# Mutating a minibinder against a rubredoxin-like domain-containing protein

Our target is a bacterial protein containing a rubredoxin-like domain. The site we are looking at combines strands, loops and helices, with both hydrophobic and charged side chains.

The target's sequence: MRLFRCQICGDPYLGSEPPSFCPFCGAPQRYMVPGEDYVDRNTVPNLSAKSRENLEKALDLEVRNASFYYCAANCAPDPLSQAMFKALARTEAEHASLICKILKVPKPEIKPDEKACLKDPKANFAAAHGREEKAVAFYSQAAKEATEDRVKEVFSALTEVETYHIALSETRK

Our starting binder, 64 residues long: MEVEMEVEGNYLWITLRKDGFETKFMIDRSGAEEIAKLKGFRAFLKELDEDDRERVLELLGVSL

The predicted pose of the binder on its target:
């Protein structure tokens, strides 16, 4: 039994081996490090105006997507869709929490957005697909624009995470 | 400090909220006795109020 921490989101997992992905933010296994190897890099000196702008945009994106997924989970009639949307919502909320740690701002309250989601799970997975495509495009570009190693690392990791969400939604829409 | 707890299968999820910042723990309950011996986990338990600490220990099925 060992302590692992995600080098992206910082949250601890206690288990016998590193999970295949971070169970909190979805980052690839390579980011799940032994707790003794974890380094908190979220205090970024001289954060550029461009990276601050992109982090603020990222926070809004993550809050909106989490709110959408919570609504989709609430509306889903079947247990599998409920569980999948809830898991996606938790992941997006974790991304918001991470961004807040870098920006040094409190995490906004995240509530289901009753106007953002539909009743039908297939329709919501189709809407999710479009949201995830926009997230990948945003994070990919924001990573290129970042001059700070930590900001570039975070945006690159989130690009990978949102790419996995595209694959998930593609199979369910 | 606000503390939220949820059991999902073999896992205990704990969410800590302080000053608007959030930290999550995911604990494999199959190893609860080993986890109860970890210095970091014992230090975490000391930060909780008595009711929350008792609830964590109850959900893990251990005593200290």
């Amino acid at each position: 039994m060992r302590l692992f921490r995600c080098q992206i989101c910082g949250d601890p997992y206690l288990g016998s081996e590193p999970p295949s992905f971070c169970p909190f933010c979805g980052a690839p296994q390579r980011y799940m490090v032994p707790g003794e190897d974890y380094v908190d890099r979220n205090t970024v000196p001289n954060l550029s105006a461009k990276s601050r702008e992109n982090l603020e945009k990222a926070l809004d994106l993550e809050v909106r997507n989490a709110s959408f997924y919570y609504c989709a989970a609430n509306c889903a009639p079947d247990p599998l869709s409920q569980a999948m949307f809830k898991a996606l919502a938790r992941t997006e909320a974790e991304h918001a929490s991470l961004i807040c740690k870098i920006l040094k701002v409190p995490k906004p309250e995240i509530k289901p957005d009753e106007k953002a989601c539909l009743k039908d799970p297939k329709a919501n997975f189709a809407a999710a697909h479009g949201r995830e495509e926009k997230a990948v495009a945003f994070y990919s570009q924001a990573a290129k624009e970042a001059t700070e190693d930590r900001v570039k690392e975070v945006f690159s990791a989130l690009t990978e995470v949102e790419t996995y969400h595209i694959a998930l939604s593609e199979t369910r829409k | 400090m606000e503390v939220e707890m949820e059991v999902e299968g073999n896992y205990l999820w704990i969410t800590l909220r302080k000053d608007g910042f959030e930290t999550k723990f995911m604990i494999d309950r199959s190893g609860a006795e080993e986890i109860a011996k970890l210095k970091g986990f014992r230090a975490f338990l000391k930060e909780l109020d008595e009711d929350d600490r008792e609830r964590v220990l109850e959900l893990l099925g251990v005593s200290l």

Every structure here is computed, and every change in binding is a prediction rather than a measurement. Each round makes one mutation in the parent sequence, meaning the best binder so far. At the outset, the binder cannot be placed on the target with confidence.

## Round 1: K to Y at position 24

We begin in the binder's third strand with K to Y at position 24, which scores below the parent sequence. An aromatic ring replaces a positive charge, but neither version has a reliable placement, so contacts cannot tell us why.

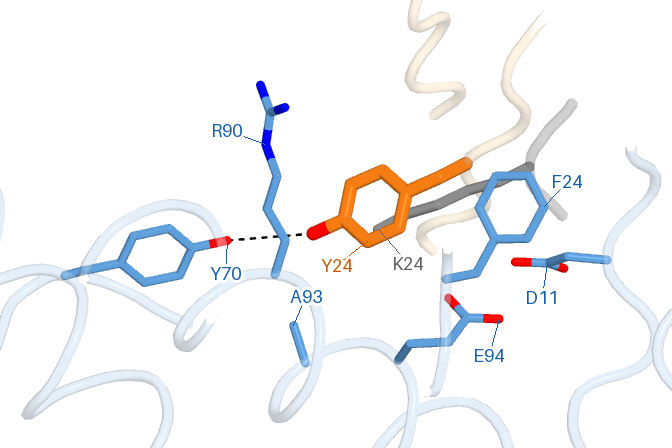
K to Y at position 24, with the old side chain gray, the new one orange, and target residues including D11, F24 and E94 blue. Each close-up shows one of several predicted models, with close polar atoms joined by dashes; a bond that most other predictions lack is treated as absent in the text.

## Round 2: F to R at position 21

With F to R at position 21, in the same strand, predicted affinity decreases. This time a ring gives way to a charge, again without a trustworthy complex to interpret.

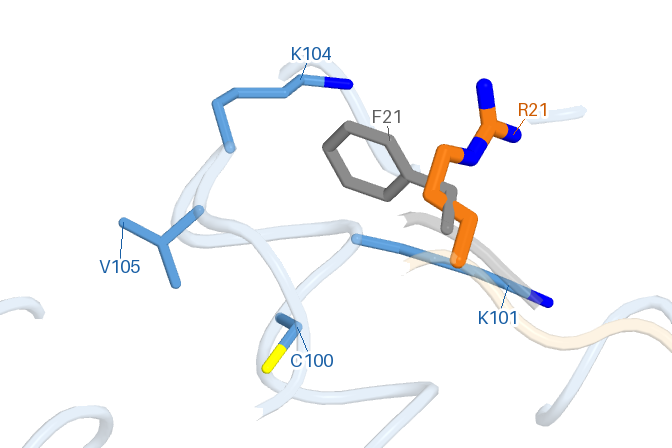
F to R at position 21, with target C100, K101, K104 and V105.

## Round 3: W to F at position 13

In the second strand, W to F at position 13 underperforms in silico. The aromatic side chain shrinks, but the binder's placement remains uncertain, leaving the cause open.

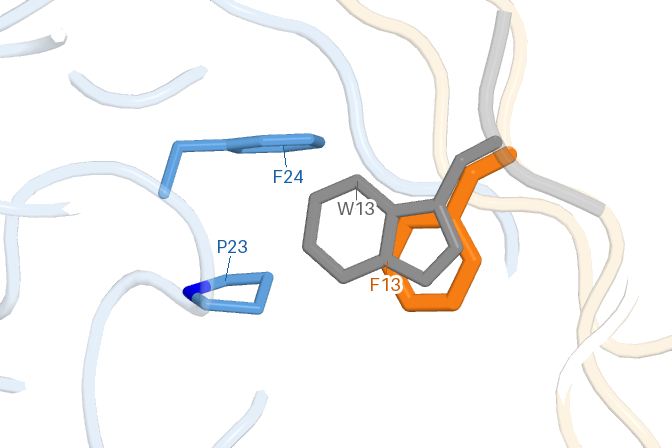
W to F at position 13, with target P23 and F24.

## Round 4: D to E at position 28

Back in the third strand, D to E at position 28 makes the modelled interaction much stronger. We now have a credible complex. Binder E28 rests against target M1 and G15, forms a backbone hydrogen bond with L14, and hydrogen-bonds to both the side chain and backbone of S16. The charge is unchanged, so glutamate's extra carbon probably supplies useful reach. We carry E28 forward.

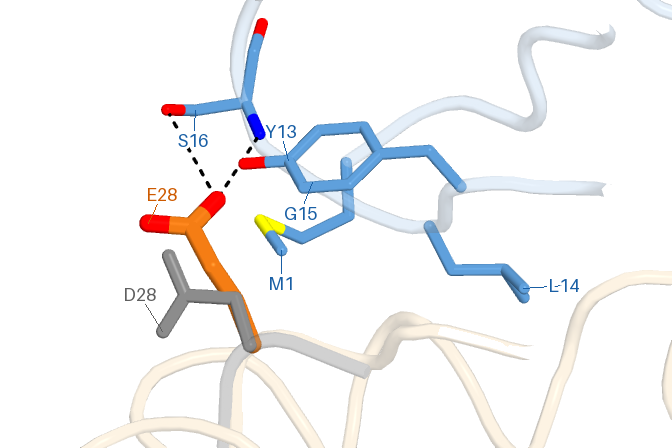
D to E at position 28, with target M1 and Y13 through S16.

## Round 5: F to Y at position 21

Next, F to Y at position 21 scores far below the parent sequence. Binder F21 lies against target K101, K104 and V105; remember that lysine has a hydrocarbon stem beneath its charge. With tyrosine, the binder's placement becomes uncertain. Perhaps this patch has no room or partner for the added hydroxyl.

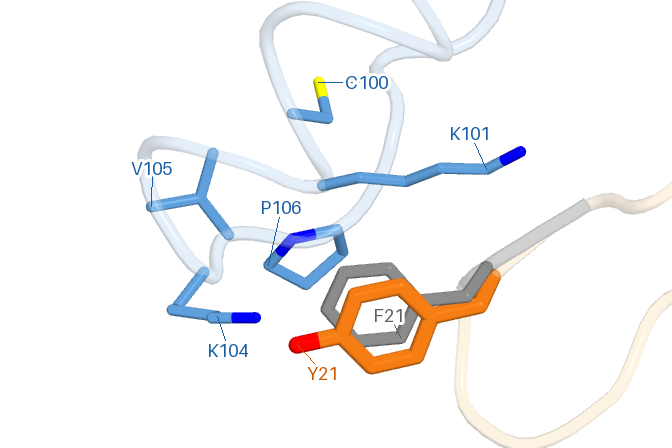
F to Y at position 21, with target K101, K104 and V105.

## Round 6: G to M at position 20

Predicted affinity decreases sharply with G to M at position 20. The binder's loop glycine makes a backbone hydrogen bond with target K107, whereas the methionine variant has no dependable docking. The loop may need glycine's small size or unusual backbone freedom.

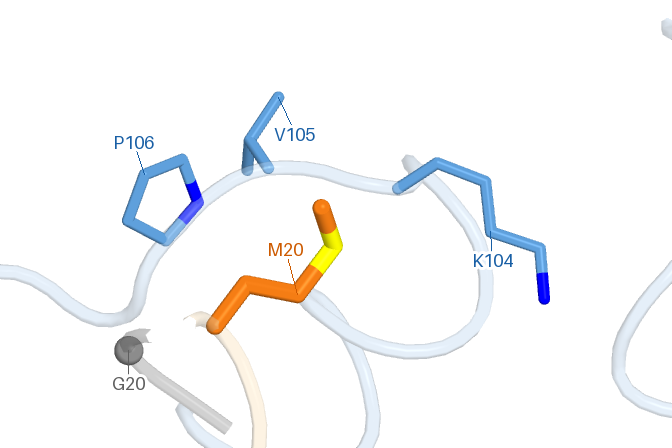
G to M at position 20, with target K104, V105 and P106.

## Round 7: G to E at position 40

In the second helix, G to E at position 40 outperforms the parent sequence in silico by a wide margin. Glycine has no lasting target contact, while glutamate leans on target L3. That contact may help, as may glutamate's greater tendency to form helices. E40 joins the parent sequence.

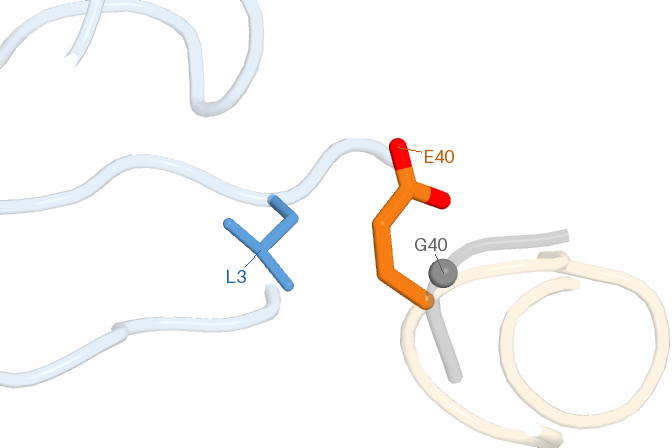
G to E at position 40, with target L3.

## Round 8: E to S at position 28

With E to S at position 28, the modelled interaction gets much weaker. In the parent sequence, E28 hydrogen-bonds to target Y13, L14 and S16; with serine, the whole arrangement is in doubt. Aspartate and serine are both shorter than glutamate, which again suggests that reach matters.

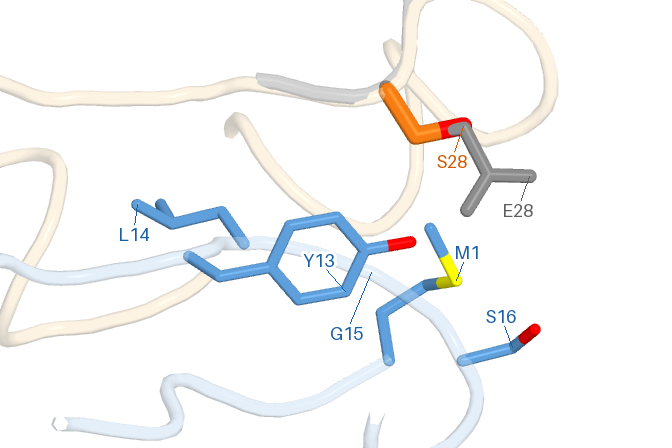
E to S at position 28, with target M1 and Y13 through S16.

## Round 9: I to F at position 27

Next door, I to F at position 27 leaves predicted affinity about the same. Either side chain touches target L14, but in the variant, binder F41 loses its own contact with that leucine. The larger ring may simply redistribute the packing. We keep I27.

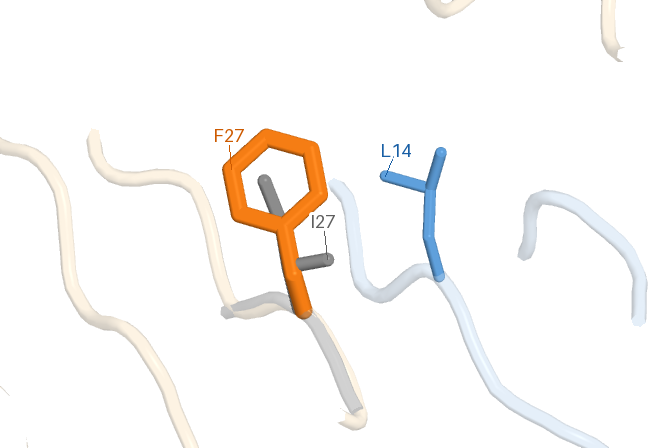
I to F at position 27, with target L14.

## Round 10: M to V at position 26

The mutation M to V at position 26 underperforms heavily in silico. This third-strand position retains its backbone hydrogen bonds to target P12 and L14 and its packing against Y13 and F24. However, it loses target P23, and binder E22 stops resting against target K107. Methionine's long, flexible chain probably fills this hydrophobic patch better than short, branched valine.

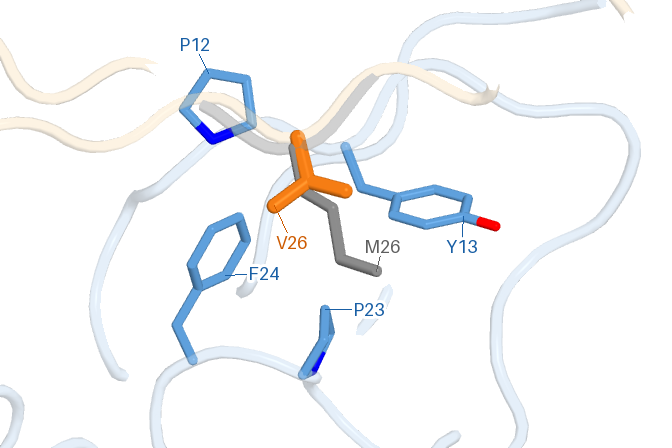
M to V at position 26, with target P12, Y13, P23 and F24.

## Round 11: L to F at position 38

In a binder loop, L to F at position 38 scores below the parent sequence. Leucine touches target R2, while phenylalanine also reaches M1, L3 and L14, and binder Y11 gains a hydrogen bond to target Y13. Meanwhile, binder E28 loses target M1, and binder F41 loses target L14. The ring may be gaining contacts at its neighbours' expense.

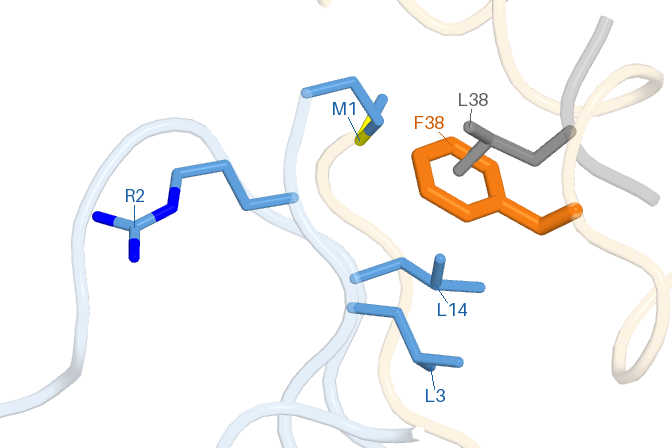
L to F at position 38, with target M1, R2, L3 and L14.

## Round 12: F to D at position 41

After F to D at position 41, predicted affinity decreases steeply. From the binder's second helix, F41 sits against target L14, but the aspartate variant cannot be reliably positioned. A small, charged group is presumably a poor partner for that leucine.

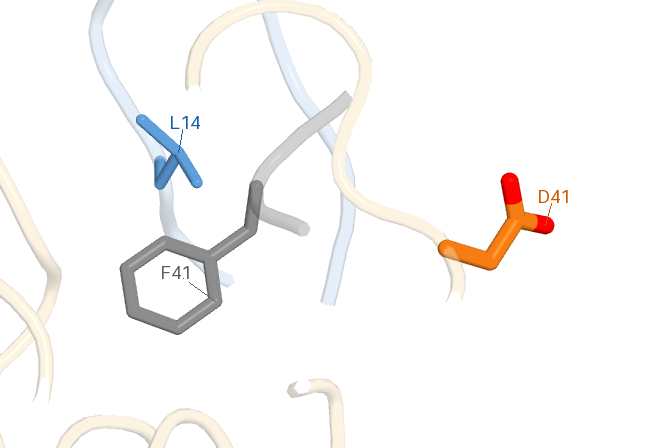
F to D at position 41, with target L14 and the variant overlaid on the parent sequence's pose.

## Round 13: F to R at position 21

We revisit F to R at position 21, now with E28 and E40 present, and the modelled interaction gets far weaker. Phenylalanine's contacts with target K101, K104 and V105 disappear, and arginine finds no stable partner. Binder E22 also loses its backbone hydrogen bond to target K101, although binder F25 gains contact with target L14. The lysines plausibly repel another positive charge.

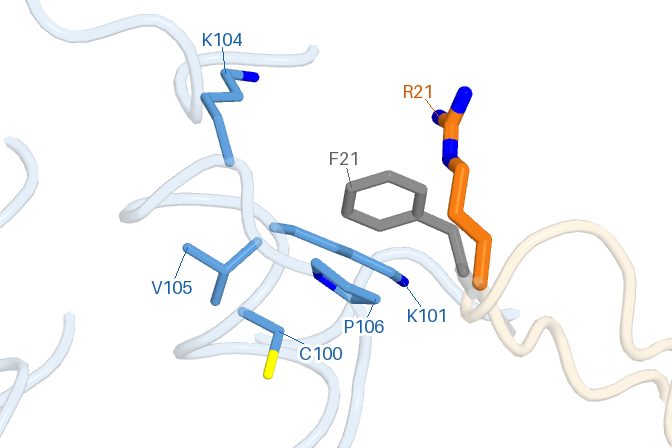
F to R at position 21, with target K101, K104, V105 and P106.

## Round 14: F to V at position 25

With F to V at position 25, in the third strand, predicted affinity increases greatly. Both residues touch target P12. Elsewhere, binder E22 gains a backbone hydrogen bond to target S97 but stops packing against K107. Binder K24 loses its salt bridge to target E94, binder E28 loses target M1, and binder E40 approaches the similarly charged target E36.

These mixed changes do not readily explain the gain. Valine favors strands, so it may help this one settle. We carry V25 forward.

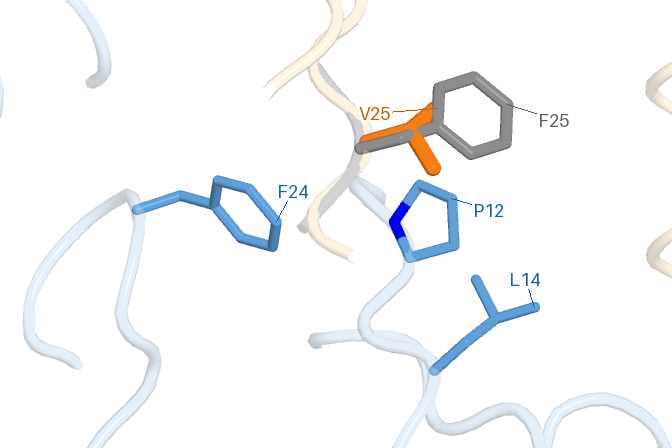
F to V at position 25, with target P12, L14 and F24.

## Round 15: E to R at position 22

Along the same strand, E to R at position 22 scores far below the parent sequence. Glutamate sits near the negative target E94, yet forms a salt bridge with K107 and backbone hydrogen bonds with S97 and K101. Arginine instead pairs with target E94, touches A93 and hydrogen-bonds to its backbone, while bringing positive charge near K107. The new interactions apparently fail to repay those lost.

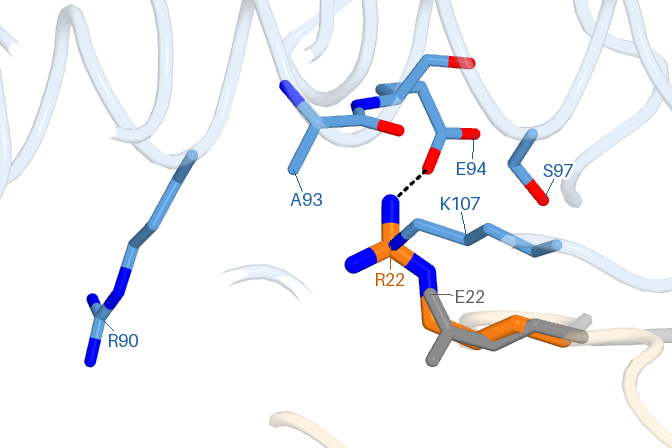
E to R at position 22, with target A93, E94, S97 and K107.

## Round 16: F to W at position 21

The mutation F to W at position 21 underperforms in silico. Tryptophan keeps target K101 and K104 but loses V105. Binder E22 regains packing against target K107 while losing its backbone hydrogen bonds to S97 and K101. The bulkier ring may push this end of the strand out of place.

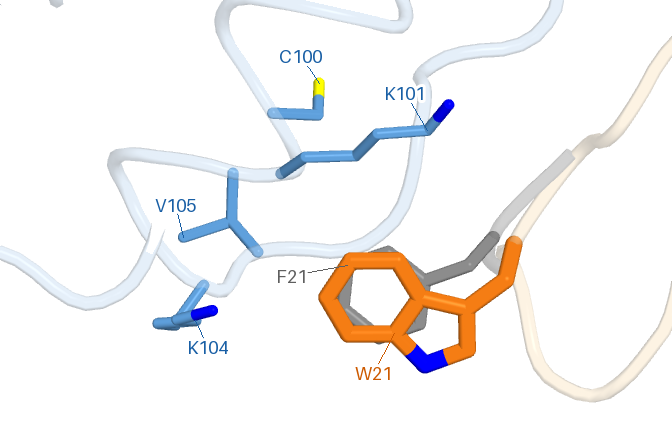
F to W at position 21, with target K101, K104 and V105.

## What this target wants from a binder

The best design overall combines D to E at position 28, G to E at position 40 and F to V at position 25. It scores far above the start, with a confidently predicted interface.

Its sequence: MEVEMEVEGNYLWITLRKDGFETKVMIERSGAEEIAKLKEFRAFLKELDEDDRERVLELLGVSL

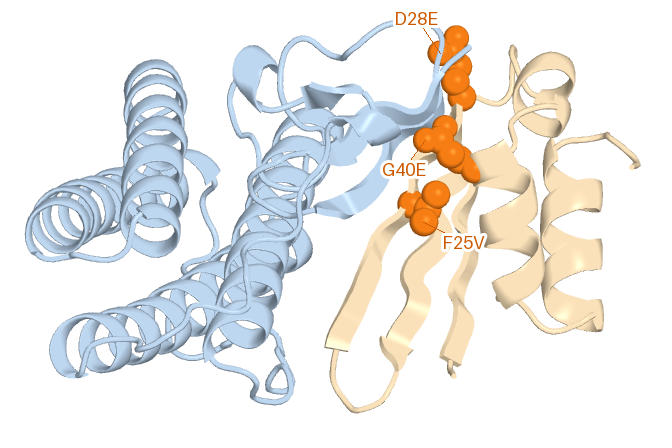
The whole final complex, with the target pale blue, the binder pale orange and the mutated side chains as orange spheres.

So what do the predictions favor? At the centre is the binder's third strand, where M26 and E28 pair with the target's backbone. That strand does best with valine at 25, methionine at 26 against target Y13, P23 and F24, and glutamate at 28 reaching target Y13 and S16. Position 27 accepts isoleucine or phenylalanine.

At the strand's other end, the predictions favor glycine at 20, phenylalanine at 21 against the target's lysines and V105, and glutamate at 22 paired with target K107. In the binder's second helix, they favor glutamate at 40 beside target L3 and hydrophobic F41 against target L14.

They argue against arginine at binder positions 21 and 22, tyrosine or tryptophan at 21, shorter side chains at 26 and 28, added bulk at 20 and 38, and aspartate at 41. As you weigh any new contact, look also at what its neighbours give up.